A tyrosine close to the target's C-terminus gives this site its character: an exposed aromatic ring with a proline and two methionines just after it, beside a helix that carries both acidic and basic side chains. The target is the UPF0102 protein ENN08_02045 from Bacteroidota. Every structure and every binding effect described here was computed from predicted models; none was measured, and whether any of these designs really binds is unknown.

Target sequence: MAEHNELGKSGEQIAIEHLTNKGYKILETNWRAGRFEIDIIAQVNKQIIVAEVKTRTSNYLMEPEAAVTKDKRRMLIKAADIYVQRHNIDLEVRFDIISIVISKEEFRINHIEDAFYPMM

Starting binder, a 63-residue minibinder: QQNEDSSESSKERIEFLEAVIEMLGHQVERLKEKGKTGSPVFKRAARRLRIALKQLEEALAAQ

Here is the predicted structure of the unmutated complex.
């Protein structure tokens, strides 16, 4: 039966399908190393993509796109460094935020590419 | 004896920059070890590292 469950794909499942549909290759989901966690690690265009998924429900008119705290950004950078070192990866790392607002009948995705790095 | 308001904001920025510098530094070293210093990825990583180091220096000077 379709409970909210029906749309009851997690935000992560929705994000994975979004990335796959855009041609990304999913390398890891819910990756952990000690206290570090990464929601999705993917590859596209000779880049490693580290994606943080933010999910919320209802009231889809106004979307905060970058609601990832500075501490979380720092932790994601450290986690990505561990991942690429362990796998001896040369590729450039890109950090993305995938914001998903789920409503009863649909969902909206705001995919912010290259969301973390000191700006010039 | 507490300089916390200024210190906290500066500390957060410094810690973020340090994490970026560490990751980029490791990337640069891996690329050097593999003989890829002429590659576009190395040039971008080295440039970003230089920028992050400059930003850290500025953040430390502003404390």
């Amino acid at each position: 039966m379709a409970e909210h469950n029906e749309l009851g794909k997690s935000g992560e499942q929705i994000a994975i399908e979004h990335l796959t549909n855009k041609g990304y290759k999913i390398l890891e989901t819910n990756w952990r190393a000690g206290r570090f966690e990464i929601d999705i690690i993917a590859q596209v265009n000779k880049q490693i993509i580290v994606a943080e998924v933010k999910t919320r429900t209802s009231n889809y008119l106004m979307e905060p796109e970058a609601a990832v705290t500075k501490d979380k950004r720092r932790m994601l950078i450290k986690a990505a460094d561990i991942y690429v070192q362990r796998h001896n990866i040369d590729l450039e790392v890109r950090f993305d935020i995938i914001s998903i607002v789920i409503s009863k009948e649909e969902f909206r995705i705001n995919h912010i590419e290259d969301a973390f790095y000191p700006m010039m | 004896q507490q300089n916390e308001d200024s210190s906290e904001s500066s500390k957060e920025r410094i810690e973020f920059l340090e994490a970026v510098i560490e990751m980029l530094g490791h990337q640069v070293e891996r690329l050097k070890e593999k003989g890829k210093t002429g590659s576009p990825v190395f040039k971008r990583a080295a440039r970003r590292l230089r920028i992050a180091l400059k930003q850290l220096e500025e953040a430390l000077a502003a404390q």

The tyrosine is Tyr117 of the target. In the starting model, helix 1 of the binder lay along the target helix containing Lys70, Ile77 and Asp81, with Met23 near its middle touching Ile77, Asp81, Phe95 and Tyr117. Further along, binder residues Leu31, Lys34 and Lys36 approached target Asp90. Helix 2 placed Arg44 and Arg48 by target Glu92, and Arg47 and Ile51 by target Met120. Each trial below was built on the best design so far, called the parent.

Trial 1 combined Met23Gln, Arg30His and Arg48Leu, and was predicted to be strongly deleterious. In the parent, Met23 packed among Ile77, Asp81, Phe95 and Tyr117 of the target, Arg30 lay on Val84 and hydrogen-bonded to the backbone of Ile89, and Arg48 paired with Glu92 while covering Tyr117. The model of the variant was too uncertain to read new contacts. Swapping a greasy side chain for a polar one at position 23 may have contributed, but the three edits cannot be separated. The parent stayed.

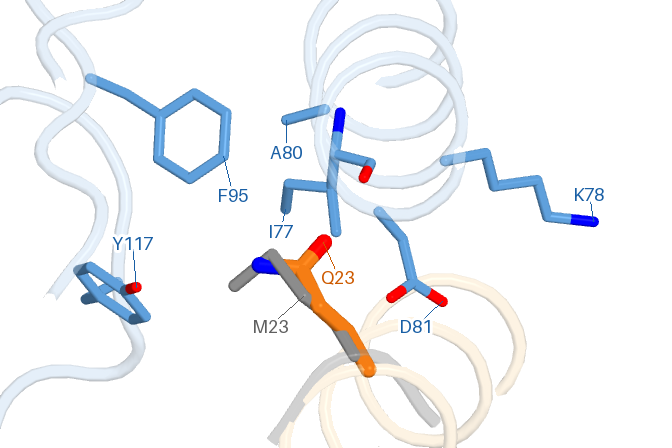
Binder edit Met23Gln (old side chain gray, new one orange) laid onto the earlier design's pose, with target residues including Ile77, Asp81, Phe95 and Tyr117 in blue. Throughout, dashed lines are the polar contacts of just the one model drawn; the discussion ignores those that don't recur across predictions.

Trial 2 paired Glu15Gly with Met23Phe, both on helix 1, and was predicted to be neutral. Phe23 still packed on target Ile77 and Asp81, and exchanged Phe95 and Tyr117 for Ala80 and Val93. Position 15 only grazed target Arg74 before and after. Presumably a large hydrophobic ring can stand in for methionine here. The parent was kept.

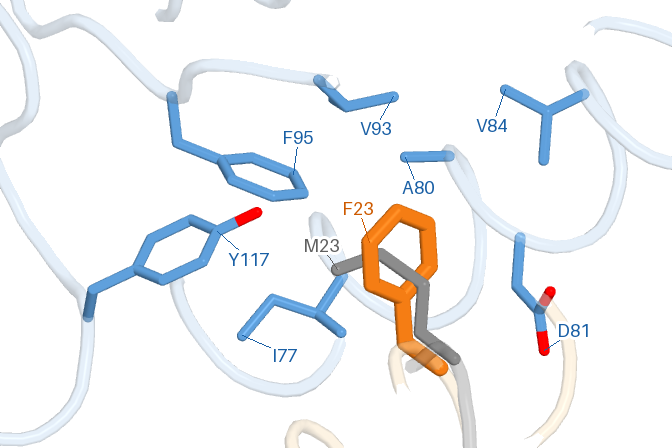
Binder edit Met23Phe beside target residues Ile77, Ala80, Asp81, Val93 and Tyr117.

Trial 3 tested Leu31Tyr on helix 1 with Arg48Asn on helix 2; by the score it was neither superior nor inferior. Tyr31 kept Leu31's packing on target Asp90 and added a hydrogen bond to that residue's backbone. Asn48 lost both the salt bridge to Glu92 and the packing on Tyr117, and binder Gln27 lost its hydrogen bond to the backbone of Leu91. The gain at 31 may have offset the losses, though the pair leaves this open. The parent did not change.

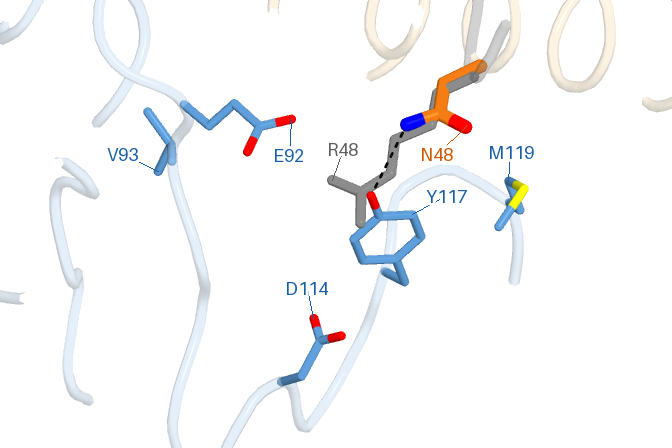
Binder edit Arg48Asn near target residues Glu92, Asp114 and Tyr117.

Trial 4 brought together Glu12Asp, Met23Ser and Arg47Gln, and was inferior by the score. Asp12 gained a salt bridge with target Lys70, which Glu12 had only packed against. Ser23, however, touched Asp81 alone, giving up Ile77, Phe95 and Tyr117, and Gln47 no longer reached Met120. The likeliest reason is that serine is too small to fill methionine's place, although the other edits may share the blame. The design was not carried forward.

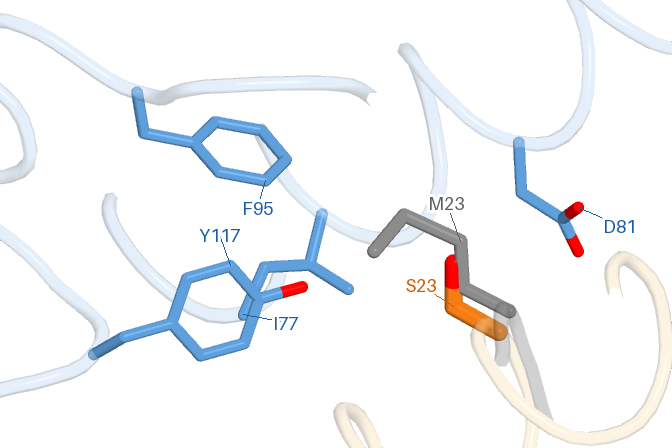
Binder edit Met23Ser with target residues Ile77, Asp81, Phe95 and Tyr117.

Trial 5 joined Glu15Ile to Leu31Glu on helix 1, and was expected to hurt binding badly. Ile15 actually gained packing on target Arg74. Glu31, in place of a leucine that had packed on Asp90, set a negative charge close to that aspartate, and repulsion between the two probably counted against the design. The parent held its place.

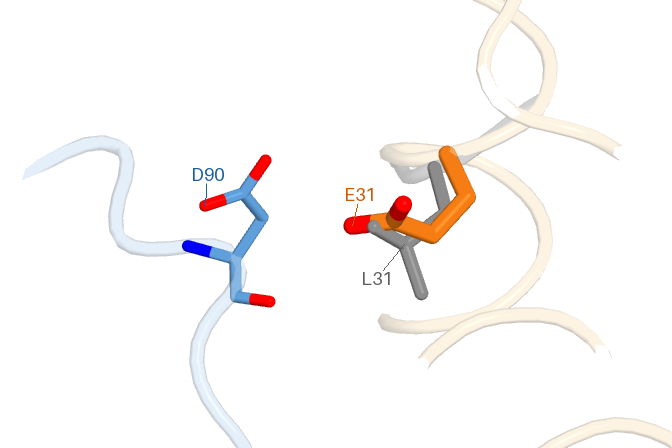
Binder edit Leu31Glu facing target residue Asp90.

Trial 6 put Glu22Lys and Met23His side by side on helix 1, with a neutral predicted effect. Glu22 had been an acid near target Asp81; Lys22 made no steady contact. His23 packed on Ile77, Asp81 and Val93 and hydrogen-bonded to Asp81, while contact with Phe95 and Tyr117 disappeared. Histidine's ring may have kept enough packing to compensate. The parent remained as it was.

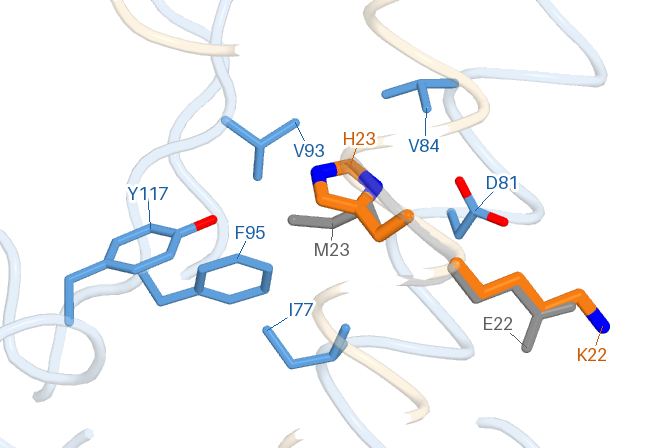
Binder edits Met23His and Glu22Lys around target residues Ile77, Asp81, Val93 and Tyr117.

Trial 7 made Leu24Phe and Arg30Lys, again on helix 1, and was scored on a par with the parent. Arg30 gave up its packing on target Val84 and its hydrogen bond to the backbone of Ile89; Lys30 packed on Asp90 instead. Phe24 lost even the light touch Leu24 had on Tyr117. Keeping a positive charge in this acidic neighborhood may be why the change at 30 was tolerated. The edits were not adopted.

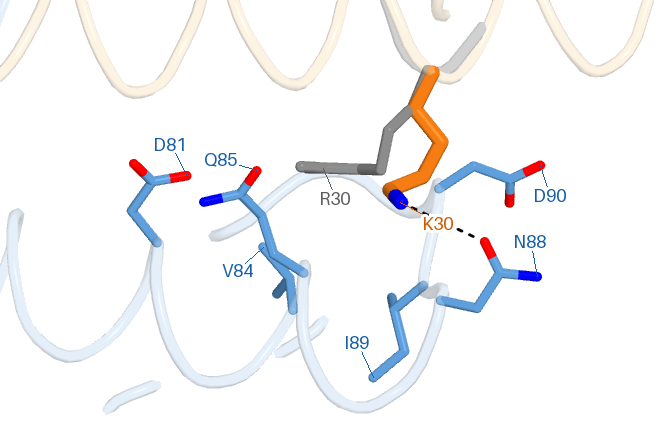
Binder edit Arg30Lys near target residues Asp81, Val84, Ile89 and Asp90.

Trial 8 combined Glu22Lys, Leu24Glu and Leu31Val, and was predicted to be neutral. Lys22 grazed target Asp81, Glu24 made no steady contact, and the shorter Val31 only brushed Asp90. Binder residues Phe16 and Val20 also lost Pro118, and Met23 lost Tyr117. The contacts alone would suggest a poorer design, so they do not explain this result. The parent carried on.

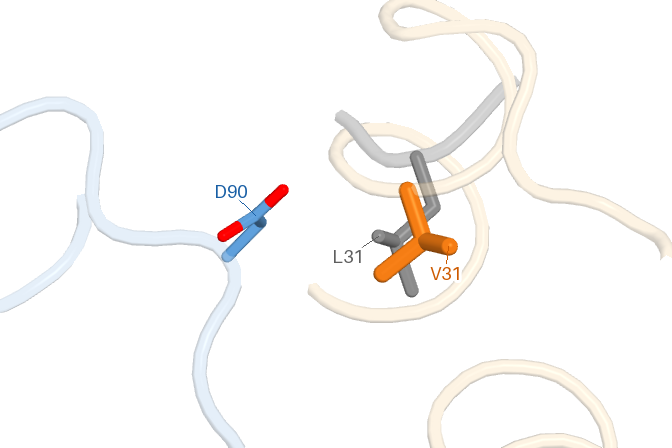
Binder edit Leu31Val beside target residue Asp90.

Trial 9 introduced Glu22Asp and Arg30Glu on helix 1 and Arg48Phe on helix 2, and was far inferior by the score. The binder settled in a different pose: residues 22 and 30 had no steady contacts, and Phe48 packed on target Ser103, Lys104 and Phe107 rather than meeting Glu92 and Tyr117. Reversing the charge at 30 near acidic Asp81 and Asp90 may have helped dislodge the original arrangement, but no single edit can be blamed. The parent was retained.

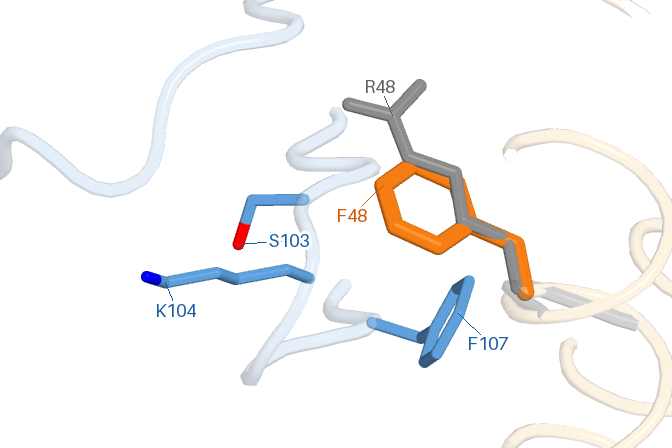
Binder edit Arg48Phe at target residues Ser103, Lys104 and Phe107, with the old binder laid onto the new pose.

Trial 10 made Glu15Gly, Ile21Val and Lys34Asn, all on helix 1, and was predicted to be beneficial, becoming the new parent. Lys34 had formed a salt bridge with target Asp90, packed on it, and hydrogen-bonded to the backbone of Asn88; Asn34 kept only a hydrogen bond to Asp90. Binder Lys36 gained packing on the same aspartate. Position 15 still grazed Arg74, and position 21 had no steady contact with either residue. These contacts do not account for the gain, and the three edits must share the credit.

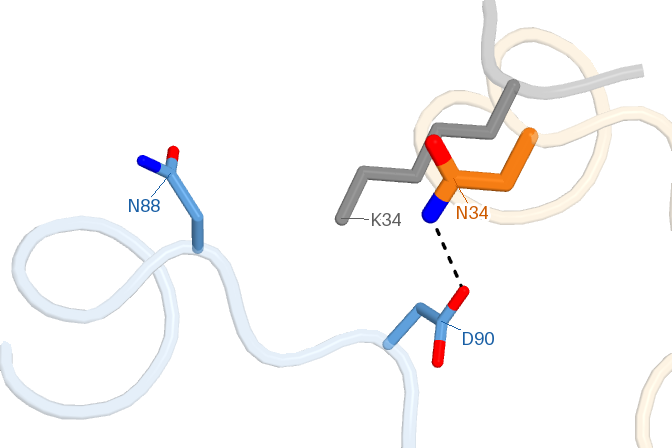
Binder edit Lys34Asn with target residues Asn88 and Asp90.

Trial 11 changed helix 2 at three places, Arg44Lys, Arg47Glu and Ile51Leu, with no clear predicted effect. Lys44 preserved the salt bridge with target Glu92 and packed on it too, as expected if positive charge is what matters there. Position 47 made no steady contact before or after, and Leu51 lost a slight touch on Met120. The parent from trial 10 stayed in place.

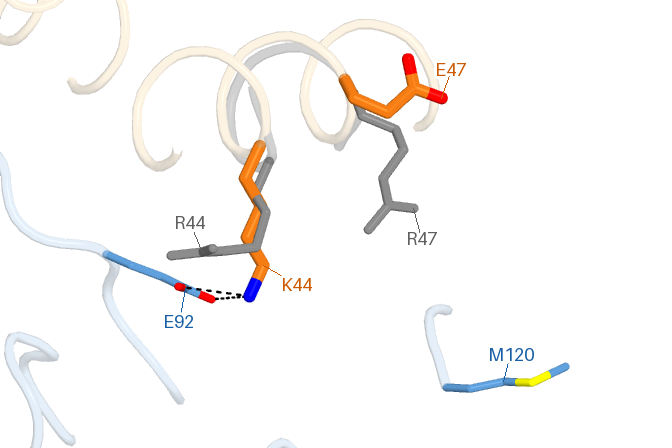
Binder edits Arg44Lys and Arg47Glu near target residues Glu92 and Met120.

Trial 12 paired Phe16Lys on helix 1 with Lys36Leu in the loop between the helices, and was predicted to be severely deleterious. Phe16 had packed on target Arg73, Ile77 and Phe116, while Lys36 had paired with Asp90. No dependable pose emerged for the variant. Replacing an aromatic with a charged side chain beside Arg73, and removing a charge that matched Asp90, are both plausible causes. Neither edit was kept.

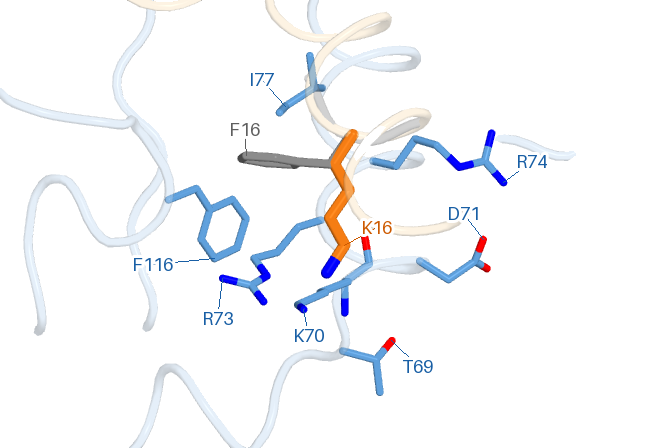
Binder edit Phe16Lys laid onto the earlier design's pose, with target residues including Arg73, Ile77 and Phe116.

Trial 13 tried Val41His and Arg48Tyr on helix 2, and was neither superior nor inferior by the score. His41 packed on target Leu91 and Glu92 and hydrogen-bonded to the backbone of Asp90, where Val41 had made only light contact. Tyr48 gave up the salt bridge with Glu92 but packed on Tyr117 and Pro118. Aromatic packing may have made up for the lost charge pair. The parent was unchanged.

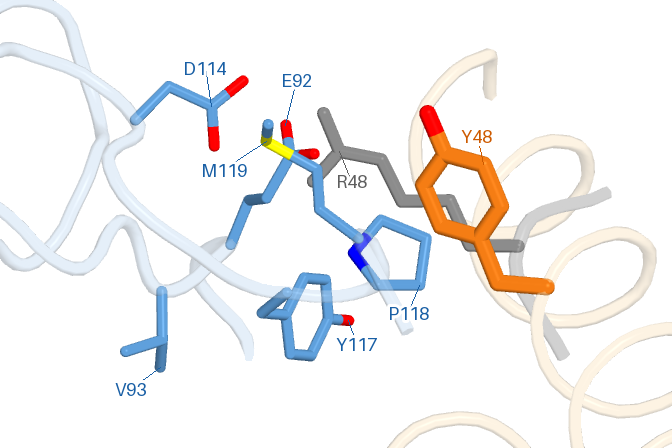
Binder edit Arg48Tyr beside target residues Glu92, Tyr117 and Pro118.

Trial 14 combined Phe16Tyr on helix 1 with Ile51Val on helix 2, and was predicted to be neutral. Tyr16 retained the packing on target Arg73, Ile77 and Phe116 and added a hydrogen bond to the backbone of Phe116. Val51 lost a faint touch on Met120. Keeping the aromatic ring probably preserved the packing at 16, while the extra hydrogen bond brought no visible advantage. The parent stood.

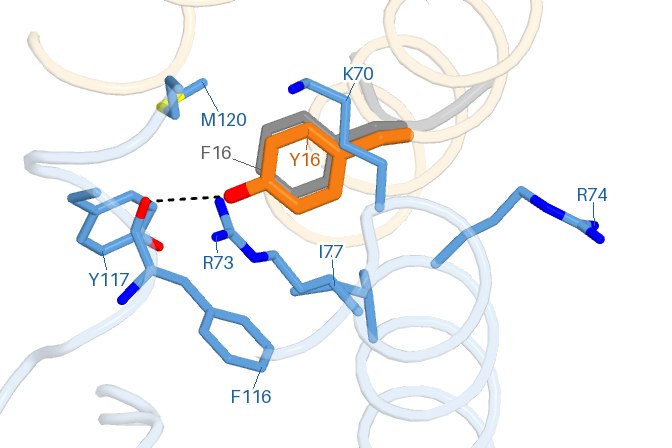
Binder edit Phe16Tyr among target residues Arg73, Ile77 and Phe116.

Trial 15 set Leu24His and Leu31Asp on helix 1, and was expected to hurt binding severely. His24 packed more fully on target Tyr117 than Leu24 had. Asp31 merely grazed Asp90, and the nearby contacts of binder Gln27 with Leu91 and Lys36 with Asp90 weakened: the hydrogen bond was lost in the first, the packing in the second. Placing an acid beside Asp90 is a likely cause, though the edits came as a pair. The parent was left alone.

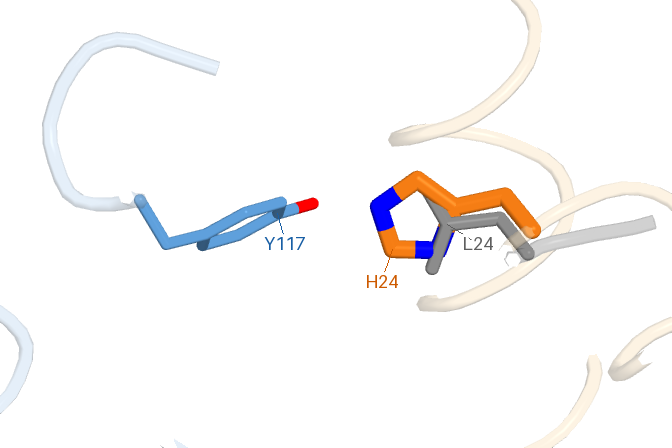
Binder edit Leu24His against target residue Tyr117.

Trial 16 joined Glu12Lys to Val20Leu on helix 1, and was superior by the score, so it replaced the parent. Glu12 had packed on target Lys70; Lys12 instead packed on Asp71 and formed a salt bridge with it. Leu20 kept Val20's contacts with Ile77 and Tyr117 and reached Pro118 as well. Leucine's extra bulk and the new charge pair both plausibly helped, but their shares cannot be separated.

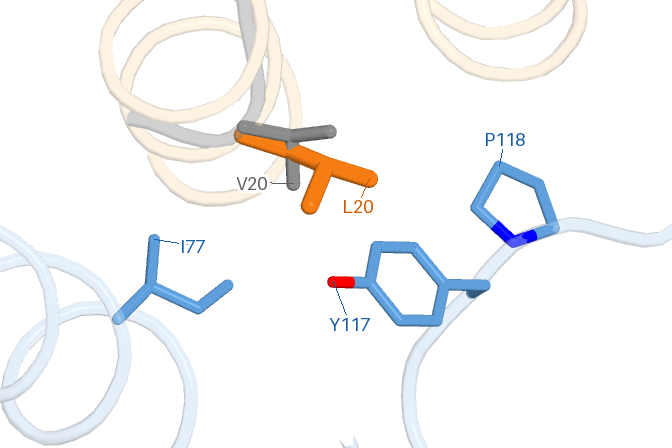
Binder edit Val20Leu with target residues Ile77, Tyr117 and Pro118.

The best design overall was therefore the one from trial 16, which carries Glu12Lys, Glu15Gly, Val20Leu, Ile21Val and Lys34Asn relative to the start and was predicted to be better than it.

Final binder: QQNEDSSESSKKRIGFLEALVEMLGHQVERLKENGKTGSPVFKRAARRLRIALKQLEEALAAQ

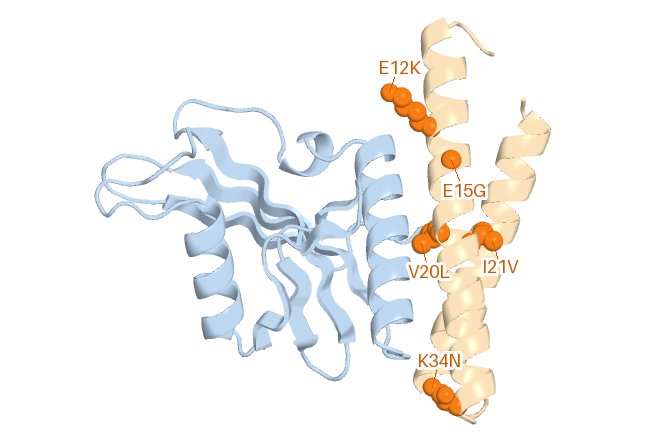
The whole final complex, target pale blue and binder pale orange, with the side chains that differ from the start shown as orange spheres.

What the predictions favor is a binder whose first helix offers a greasy strip to target Ile77, Phe116, Tyr117 and Pro118. Position 16 suits an aromatic, phenylalanine or tyrosine; lysine appeared only in a failed pair. Position 20 holds leucine in the best design. Position 23 wants a side chain with bulk: methionine, phenylalanine and histidine were all compatible with good predictions, whereas serine and glutamine appeared only in poorer combinations.

Around the target's acidic residues, charge deserves the most care. Near Asp90, position 31 accepted leucine, tyrosine or valine, but both designs with an acid there fell far behind. Asparagine at 34 and lysine at 36 serve in the best design. Position 30 tolerated arginine or lysine, and glutamate there coincided with a lost pose. At 44, either arginine or lysine can pair with Glu92. Position 48 is more forgiving, since asparagine and tyrosine matched arginine in their combinations, so its salt bridge does not look essential. At position 12, lysine paired with Asp71 is the favored choice, with the caveat that it arrived together with leucine at 20. The main things to avoid are acids facing Asp90 and side chains too small to fill the space at 23.